User: The target is the glucose-specific phosphotransferase enzyme IIA component from Priestia: MVSFYALPHAKEIYAPIEGVIDSIFPTKHAFTMKTDSGISILVHIGTDTVQLEGIPFELSANEGDHVKSGDLLGTADFEYIKDKGKGIEVYVVFPELDDSKELTLTKRDRVSSQDIIGTI

The starting binder is an antibody Fv: VH: QVQLVQSGAEVKKPGASVKVSCKASGYSFIVNFINWMRQAPGQGLEWMGWILIIDSSITYADKFQGRVTFTLDTSISTAYMELSRLRSDDTAVYYCARLSMMRSGPFGLDIWGQGTLVTVSS VL: DVVMTQSPLSLPVTLGQPASISCRSSQSLVNNKGRSLLHWYLQKPGQSPQLLIYEASNRFSGVPDRFSGSGSGTDFTLKISRVEAEDVGVYYCMQNLYLRHTFGQGTKLEIK

This is the structural model for those sequences.
Amino acid sequence: MVSFYALPHAKEIYAPIEGVIDSIFPTKHAFTMKTDSGISILVHIGTDTVQLEGIPFELSANEGDHVKSGDLLGTADFEYIKDKGKGIEVYVVFPELDDSKELTLTKRDRVSSQDIIGTI
Amino acid sequence: QVQLVQSGAEVKKPGASVKVSCKASGYSFIVNFINWMRQAPGQGLEWMGWILIIDSSITYADKFQGRVTFTLDTSISTAYMELSRLRSDDTAVYYCARLSMMRSGPFGLDIWGQGTLVTVSS
Amino acid sequence: DVVMTQSPLSLPVTLGQPASISCRSSQSLVNNKGRSLLHWYLQKPGQSPQLLIYEASNRFSGVPDRFSGSGSGTDFTLKISRVEAEDVGVYYCMQNLYLRHTFGQGTKLEIK
């Protein structure tokens, strides 16, 4: 299983890679994508943020949307998240991949911290 | 496939604690909630709480707050439920079940453990 | 916490006849995408519960088409068009829209 995290410096959440928005959790702290090559991705905004019941999150993207890397998906109020004592790390998880497969990903399937949270 | 295998039946005295394990088979453990339920003899299902594996976030049902603890050992894909200060009315079958964060499955509890009978008797 | 109320609690049915089970929630179960996060489970005698219907109306993999779910918001129904012997057990509705999940009381279906 391959994962990254990034620390945000802006509220905007951008698509880390091109693909289809698969599901958005009811609390909006997490969503999934499937790349055009069929790779599954989980984006998880913060730590323990499911407990905030969606308050800091506004997602403009919808399930089924096709998005390009860098498209704006929504915002997270990271000041609110910090004020509630929660972590602000943004995790990108590839649950179908192990560490050995990192070298075989196509260029468009790679994820950068800038693509997830804007510029760091 | 994800399968959930629970630890074996336990007999406990009032005042003791019990710790039930729930081992997942499969490479997607981290992208799940593990829910814990119990079912007293002849009774319905009772939700005890969940743990979100990716960040260890937990919600306990109010009834069990202060007596139940959920923990994880992700190195062996295992979730644990510990219930303390046991009483005779804690006698039940305890279940774990998963809720997947991945859209390829339903937003329901699609995989259940086989259940663990805990008997509390003096 | 959201209260889930099932009716009836006991359901004797003649083989081959239809059955209907109601579930009512104390709060709306509709998420921001218009989906109702209400699920149905069957616990056959001596077994763990198994998922039948998810999100009010979607049959889980392997569930026969004689099972159907309907409803939205607060009122939900599980129907079995023709009851078979293998359908015996306790049926539960369950919501997971809110952080604290809740089950209905269960409906025991028996062949009479």

How does it sit on the target?

Expert: Every structure and binding outcome here is predicted rather than measured. Numbering runs sequentially along each chain, without an antibody scheme.

Heavy F33, M101 and F107 gather around target F25, a loop residue. Heavy CDR-H2 lies against target H44 and V50 and hydrogen-bonds to D48 and Q51, while heavy V31 and M102 meet target P95. Light CDR-L1 reaches target P26, N62 and E63, and light L99 rests against target V50, Q51 and E53. This design is the first parent sequence, which a mutant replaces only by ranking higher.

User: Do heavy I54V, S57G and S104T give the target a stronger predicted partner?

Expert: No, a far weaker one is predicted, so the parent sequence stays. In CDR-H2, heavy I54 leans on target H44 and heavy S57 hydrogen-bonds to target D48 and Q51. Heavy S104 in CDR-H3 only grazes target D22. Valine shortens the first side chain and glycine removes the second, which may loosen CDR-H2, but the mutant cannot be placed reliably enough to tell.

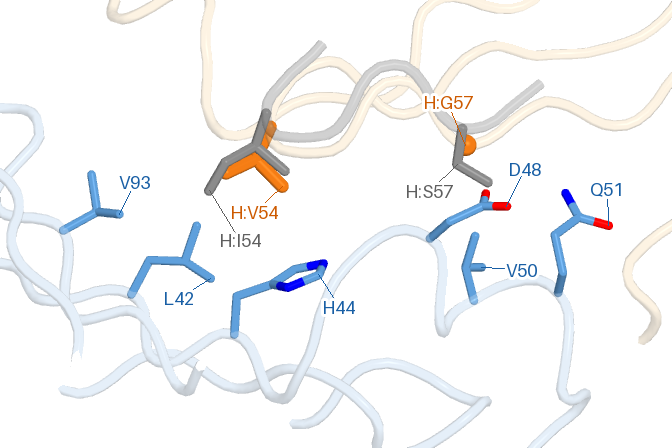
Heavy S57G and I54V near target H44, D48 and Q51, with old side chains gray, new ones orange and target residues blue. These views use one predicted model apiece and draw its polar contacts as dashes; the text counts only contacts that most of the models share.

User: Are heavy Y27R, heavy M102R and light K33L expected to sacrifice binding strength?

Expert: Yes, a great deal of predicted strength is lost. In the parent sequence, heavy Y27 touches target E96, heavy M102 lies against target T32 and P95, and light K33 hydrogen-bonds to target N62. The mutant has no dependable pose. Arginine may suit methionine's uncharged contacts poorly, and leucine's side chain cannot hydrogen-bond, but neither effect is isolated.

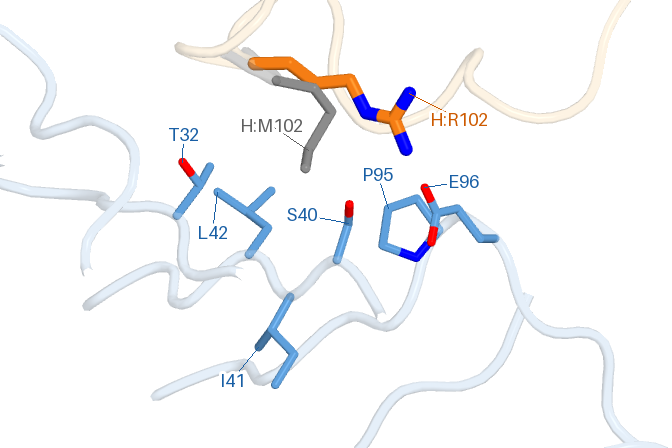
Heavy M102R laid onto the earlier design's pose, near target T32, S40 and P95.

User: Characterise the predicted effect of heavy I58M, heavy R103P and light L97Q.

Expert: Very unfavourable: modelled binding suffers badly. Heavy 58 keeps its hydrogen bond to target Q51, which uses the backbone, and light 97 makes no lasting contact either way. Heavy P103 retains arginine's contact with target D22 but loses S23, and light K33 lets go of target N62. Proline may constrain CDR-H3 awkwardly, though the other changes could contribute.

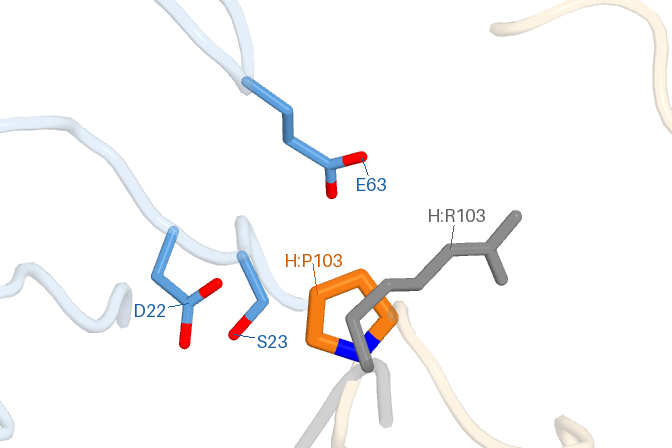
Heavy R103P near target D22, S23 and E63, with the old binder laid onto the new pose.

User: What would you anticipate for binding with heavy S100I?

Expert: A steep predicted decline. This CDR-H3 serine has no stable contact with the target, yet the mutant finds no convincing placement, so contacts do not explain the loss. A bulkier, branched side chain may disturb the loop that presents heavy M101 and M102.

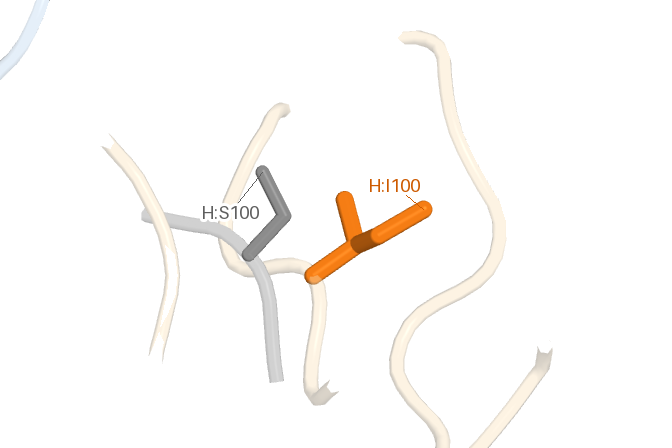
Heavy S100I, with no target residue close enough to draw.

User: Would heavy S56D, light L37F and light N96T make a stronger predicted partner than the parent sequence?

Expert: Yes, a stronger one is predicted, and all three changes carry forward. Light F37 in CDR-L1 meets target P26 as leucine does, and light R35 gains a hydrogen bond to the backbone of target I24. Heavy 56 and light 96 have no persistent contact before or after. Aromatic rings often stack well against proline, a plausible benefit, but the credit belongs to the set.

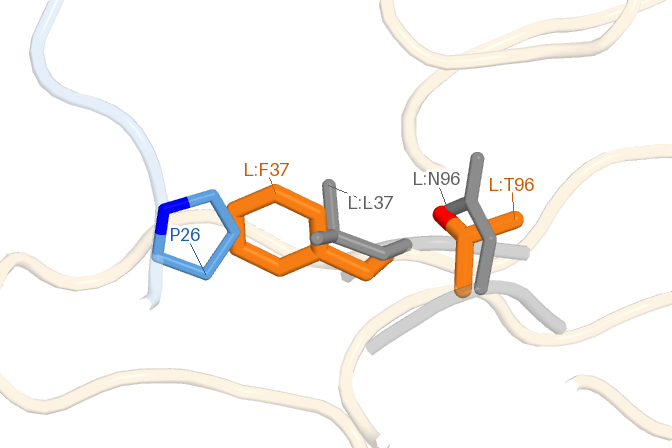
Light L37F and N96T, shown with target P26.

User: Do heavy W50F and light L99H sacrifice predicted strength?

Expert: Yes, modelled binding is far weaker, and both are dropped. The smaller ring at heavy 50 still meets target V50. In CDR-L3, light H99 keeps leucine's contacts with target Q51 and E53 and adds hydrogen bonds to them. The contacts therefore leave the loss unexplained, although polar groups must give up water to pair, so new hydrogen bonds need not pay off.

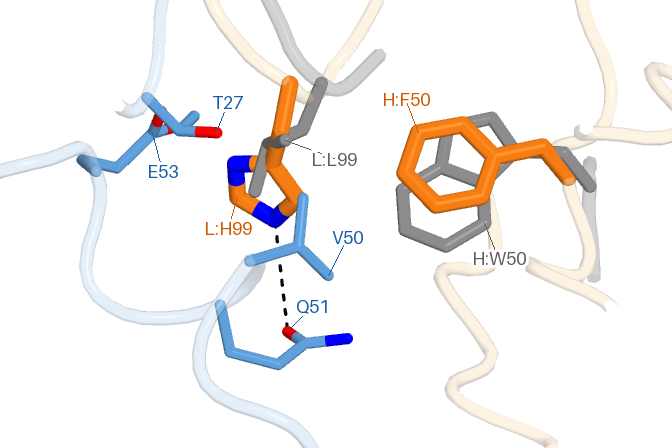
Light L99H and heavy W50F beside target V50, Q51 and E53.

User: Characterise how heavy M101R and light N32D affect modelled binding.

Expert: Unfavourably, by a wide predicted margin. Heavy R101 stays against target F25 and makes a backbone hydrogen bond to S23, but loses methionine's contact with L42. Light 32, previously unengaged, forms a salt bridge with target K28. Other hydrogen bonds appear, yet heavy S57 releases target Q51 and heavy M102 leaves target P95. A charge beside that hydrophobic patch is a plausible cause, though not an isolated one.

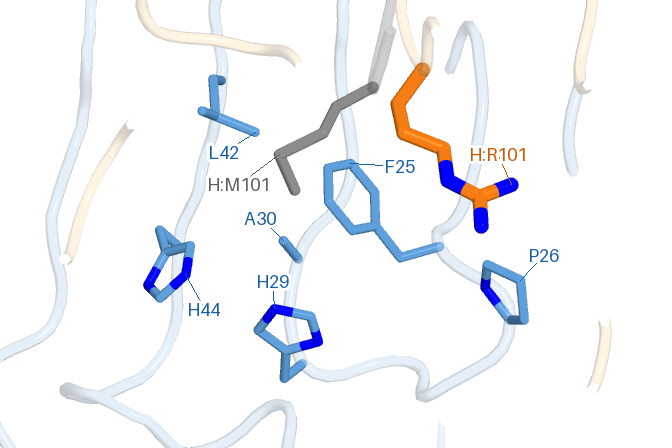
Heavy M101R among target F25, H29, L42 and H44.

User: What outcome would you expect from heavy S28M, heavy W50Y and light K33Y?

Expert: A decline in predicted binding. Heavy M28 newly reaches target P95. Light Y33 trades lysine's hydrogen bond to target N62 for one to the A61 backbone, while lying against I24 and N62. Heavy Y50, however, only brushes target V50, where tryptophan sits snugly. Both mutants lacking that tryptophan fall back, suggesting its broad ring suits this helical spot, though each carries other changes.

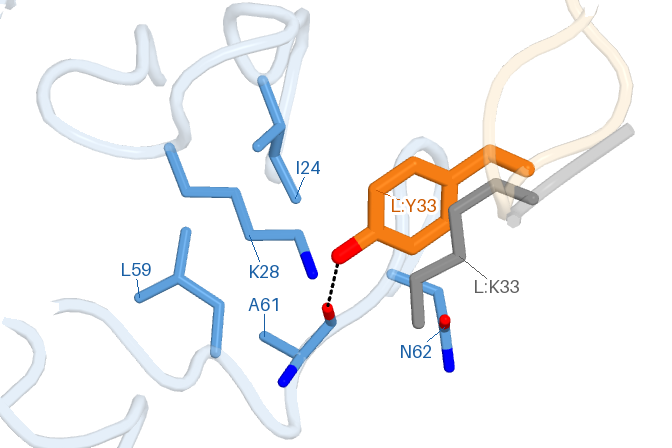
Light K33Y near target I24, A61 and N62.

User: Do heavy R103G and light N32D cost any predicted strength?

Expert: No, computed strength is roughly preserved, and the parent sequence stays. Glycine gives up heavy R103's contact with target D22 and its salt bridge to E63. Light D32 again pairs with target K28, but sits near the like charge of target E58. Heavy M102 also reaches target S40, and light K33 bonds to the target L59 backbone. Gains and losses may cancel.

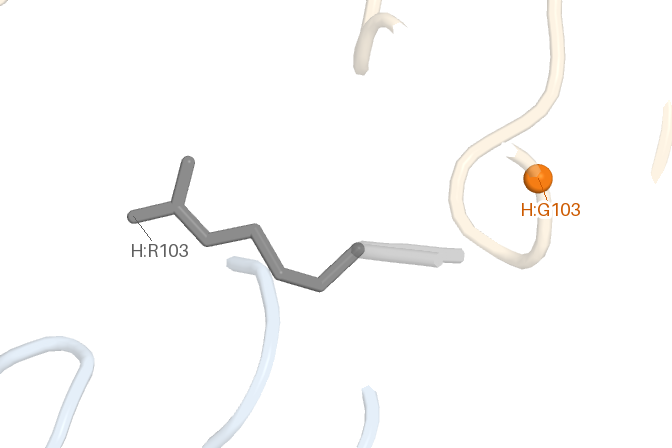
Heavy R103G, with the old binder laid onto the new pose and no target residue close enough to draw.

User: Describe the predicted effect of heavy R103Y.

Expert: Unfavourable: modelled binding suffers. Tyrosine only skims target D22 and cannot replace the salt bridge to E63. A positive side chain seems to suit these acidic residues, and the glycine mutant may have been cushioned by its light chain change or by glycine's small size.

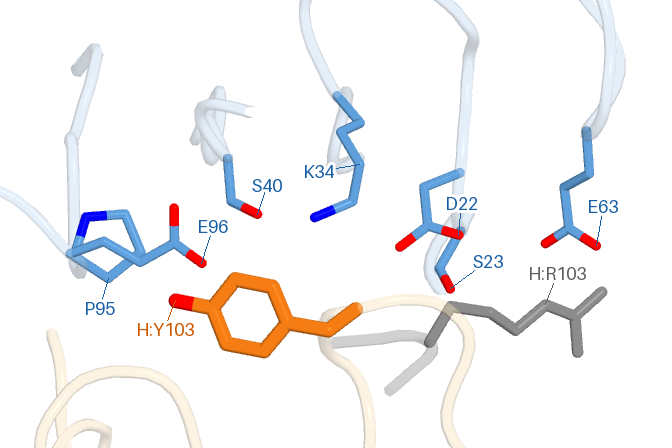
Heavy R103Y near target D22, S23 and E63.

User: Is heavy L52E predicted to give the target a stronger partner?

Expert: Yes, modelled binding is stronger, and this mutant becomes the parent sequence. Leucine at this CDR-H2 position rests on target V50, whereas glutamate hydrogen-bonds to target H29 and H44 and lies against H44. Light K33 also gains a bond to the target L59 backbone. Histidines can donate hydrogen bonds to a carboxylate, which probably explains why this single change helps.

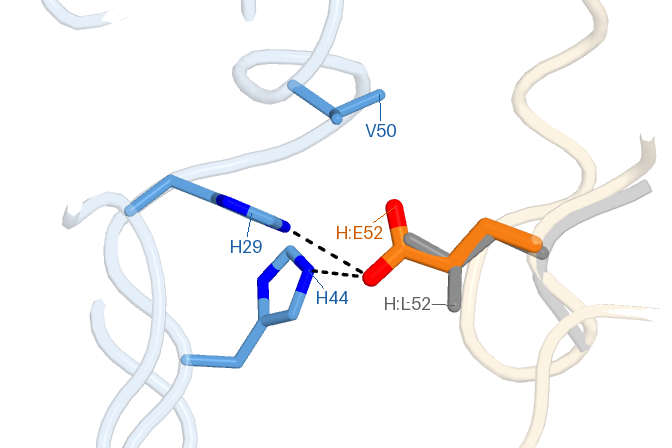
Heavy L52E with target H29, H44 and V50.

User: Would heavy E52L and I54Y sacrifice modelled strength?

Expert: Yes, the predicted loss is large. The restored leucine makes only glancing contact with target H29, H44 and V50. Heavy Y54 extends beyond target H44 to Y91 and V93, but heavy S57 loses its bond to target Q51. Giving up the histidine bonds probably hurts, and tyrosine's bulk may add to the cost.

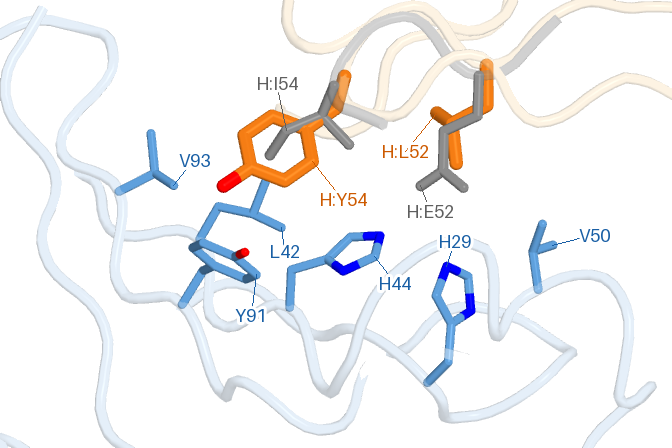
Heavy I54Y and E52L near target H29, H44, Y91 and V93.

User: Characterise the computed effect of heavy E52T, M101N and F107W.

Expert: Strongly unfavourable: predicted binding drops sharply. Heavy T52 no longer engages the target histidines. Heavy N101 keeps methionine's backbone bond to target S23 and its contact with F25. Heavy W107 still covers target F25 and P26, adding contact with I24 and a hydrogen bond to S23. Threonine's short reach may matter most, but the changes cannot be separated.

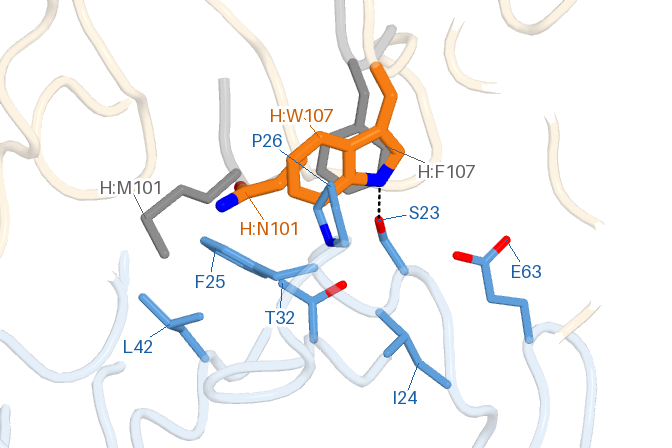
Heavy F107W and M101N beside target S23, I24, F25 and P26.

User: What would you anticipate from heavy E52Y, D55Y and M102N?

Expert: A severe decline in predicted binding, with no trustworthy pose. In the parent sequence, heavy E52 bonds to target H29 and H44, heavy D55 bonds to the target D48 backbone, and heavy M102 contacts target T32, S40 and P95. The tyrosines may crowd CDR-H2, while asparagine lacks methionine's nonpolar reach.

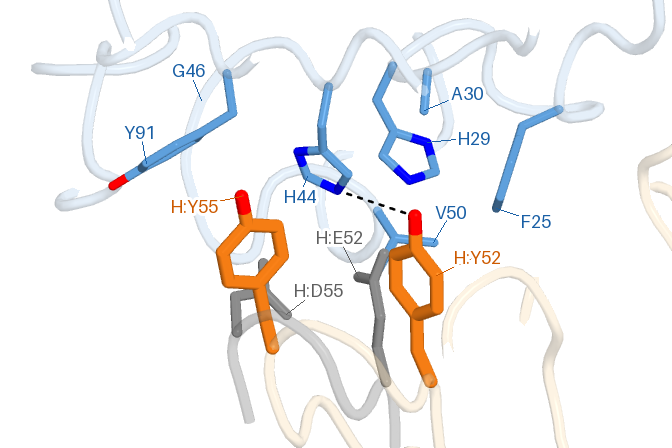
Heavy E52Y and D55Y with target H29, H44 and V50.

User: Do heavy V31T and light H101Y make a stronger predicted partner?

Expert: Yes, a stronger one is expected, and both join the parent sequence. In CDR-H1, heavy T31 resembles valine in shape and keeps its contacts with target L42 and P95. In CDR-L3, light Y101 just reaches target F25, whereas histidine has no lasting contact. Heavy R103 regains its salt bridge with target E63. Subtle settling of the loops may be responsible, but neither change can be credited alone.

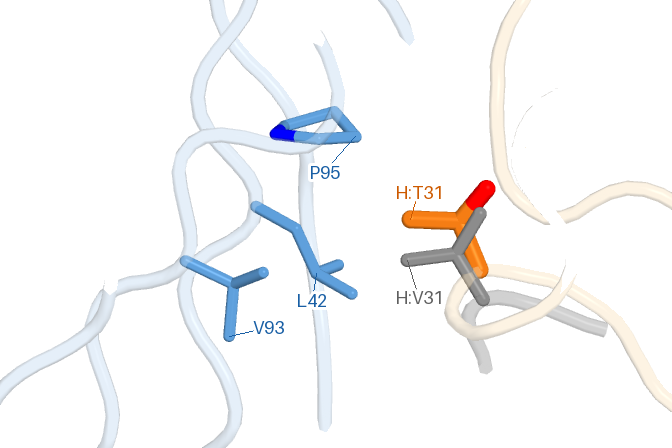
Heavy V31T beside target L42, V93 and P95.

User: Are heavy I30A, D55S and S57N predicted to sacrifice strength?

Expert: Yes, computed strength falls a long way, so they are discarded. Heavy A30 still touches target M1, and heavy N57 keeps serine's bonds to target D48 and Q51 while also pressing against V50 and Q51. Heavy S55 loses the bond to the target D48 backbone, and light L99 comes away from target V50 and Q51. The missing bond, or crowding by asparagine, could be the reason.

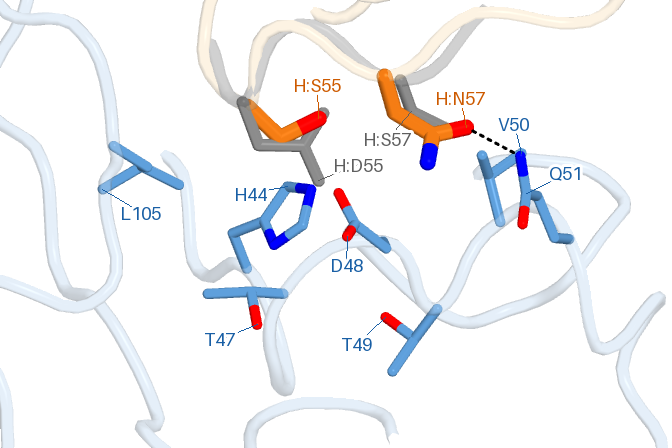
Heavy S57N and D55S near target D48, V50 and Q51.

User: Which design ranks highest overall?

Expert: The one carrying heavy V31T, L52E and S56D with light L37F, N96T and H101Y. It has a confidently modelled interface and is predicted to bind far better than the start. Its sequence is: VH: QVQLVQSGAEVKKPGASVKVSCKASGYSFITNFINWMRQAPGQGLEWMGWIEIIDDSITYADKFQGRVTFTLDTSISTAYMELSRLRSDDTAVYYCARLSMMRSGPFGLDIWGQGTLVTVSS VL: DVVMTQSPLSLPVTLGQPASISCRSSQSLVNNKGRSFLHWYLQKPGQSPQLLIYEASNRFSGVPDRFSGSGSGTDFTLKISRVEAEDVGVYYCMQTLYLRYTFGQGTKLEIK

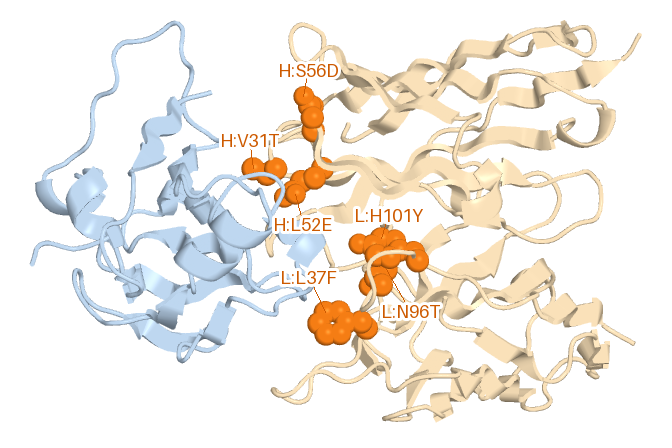
The whole final complex, with the target pale blue, the binder pale orange and side chains that differ from the start as orange spheres.

User: What does this target want from a binder?

Expert: The predictions favor hydrophobic and aromatic cover for target F25 and P26, supplied by heavy F33, M101 and F107 and light F37. Heavy T31 and M102 cover the area around target P95, while heavy W50 and light L99 meet target V50.

Around these, they favor matched polar groups. The clearest is glutamate at heavy 52, facing target H29 and H44. Heavy D55, S57 and T59 offer compact hydrogen-bonding side chains to the target's D48 to Q51 stretch, and arginines at heavy 103 and light 35 pair with target E63.

They disfavor isoleucine at heavy 100 and tyrosine at heavy 103. Less certainly, since the changes come in groups, they disfavor arginine at heavy 101 or 102, smaller rings at heavy 50 and replacement of heavy D55 or S57. Extra contacts alone are a poor guide, as several mutants add them and still lose predicted strength.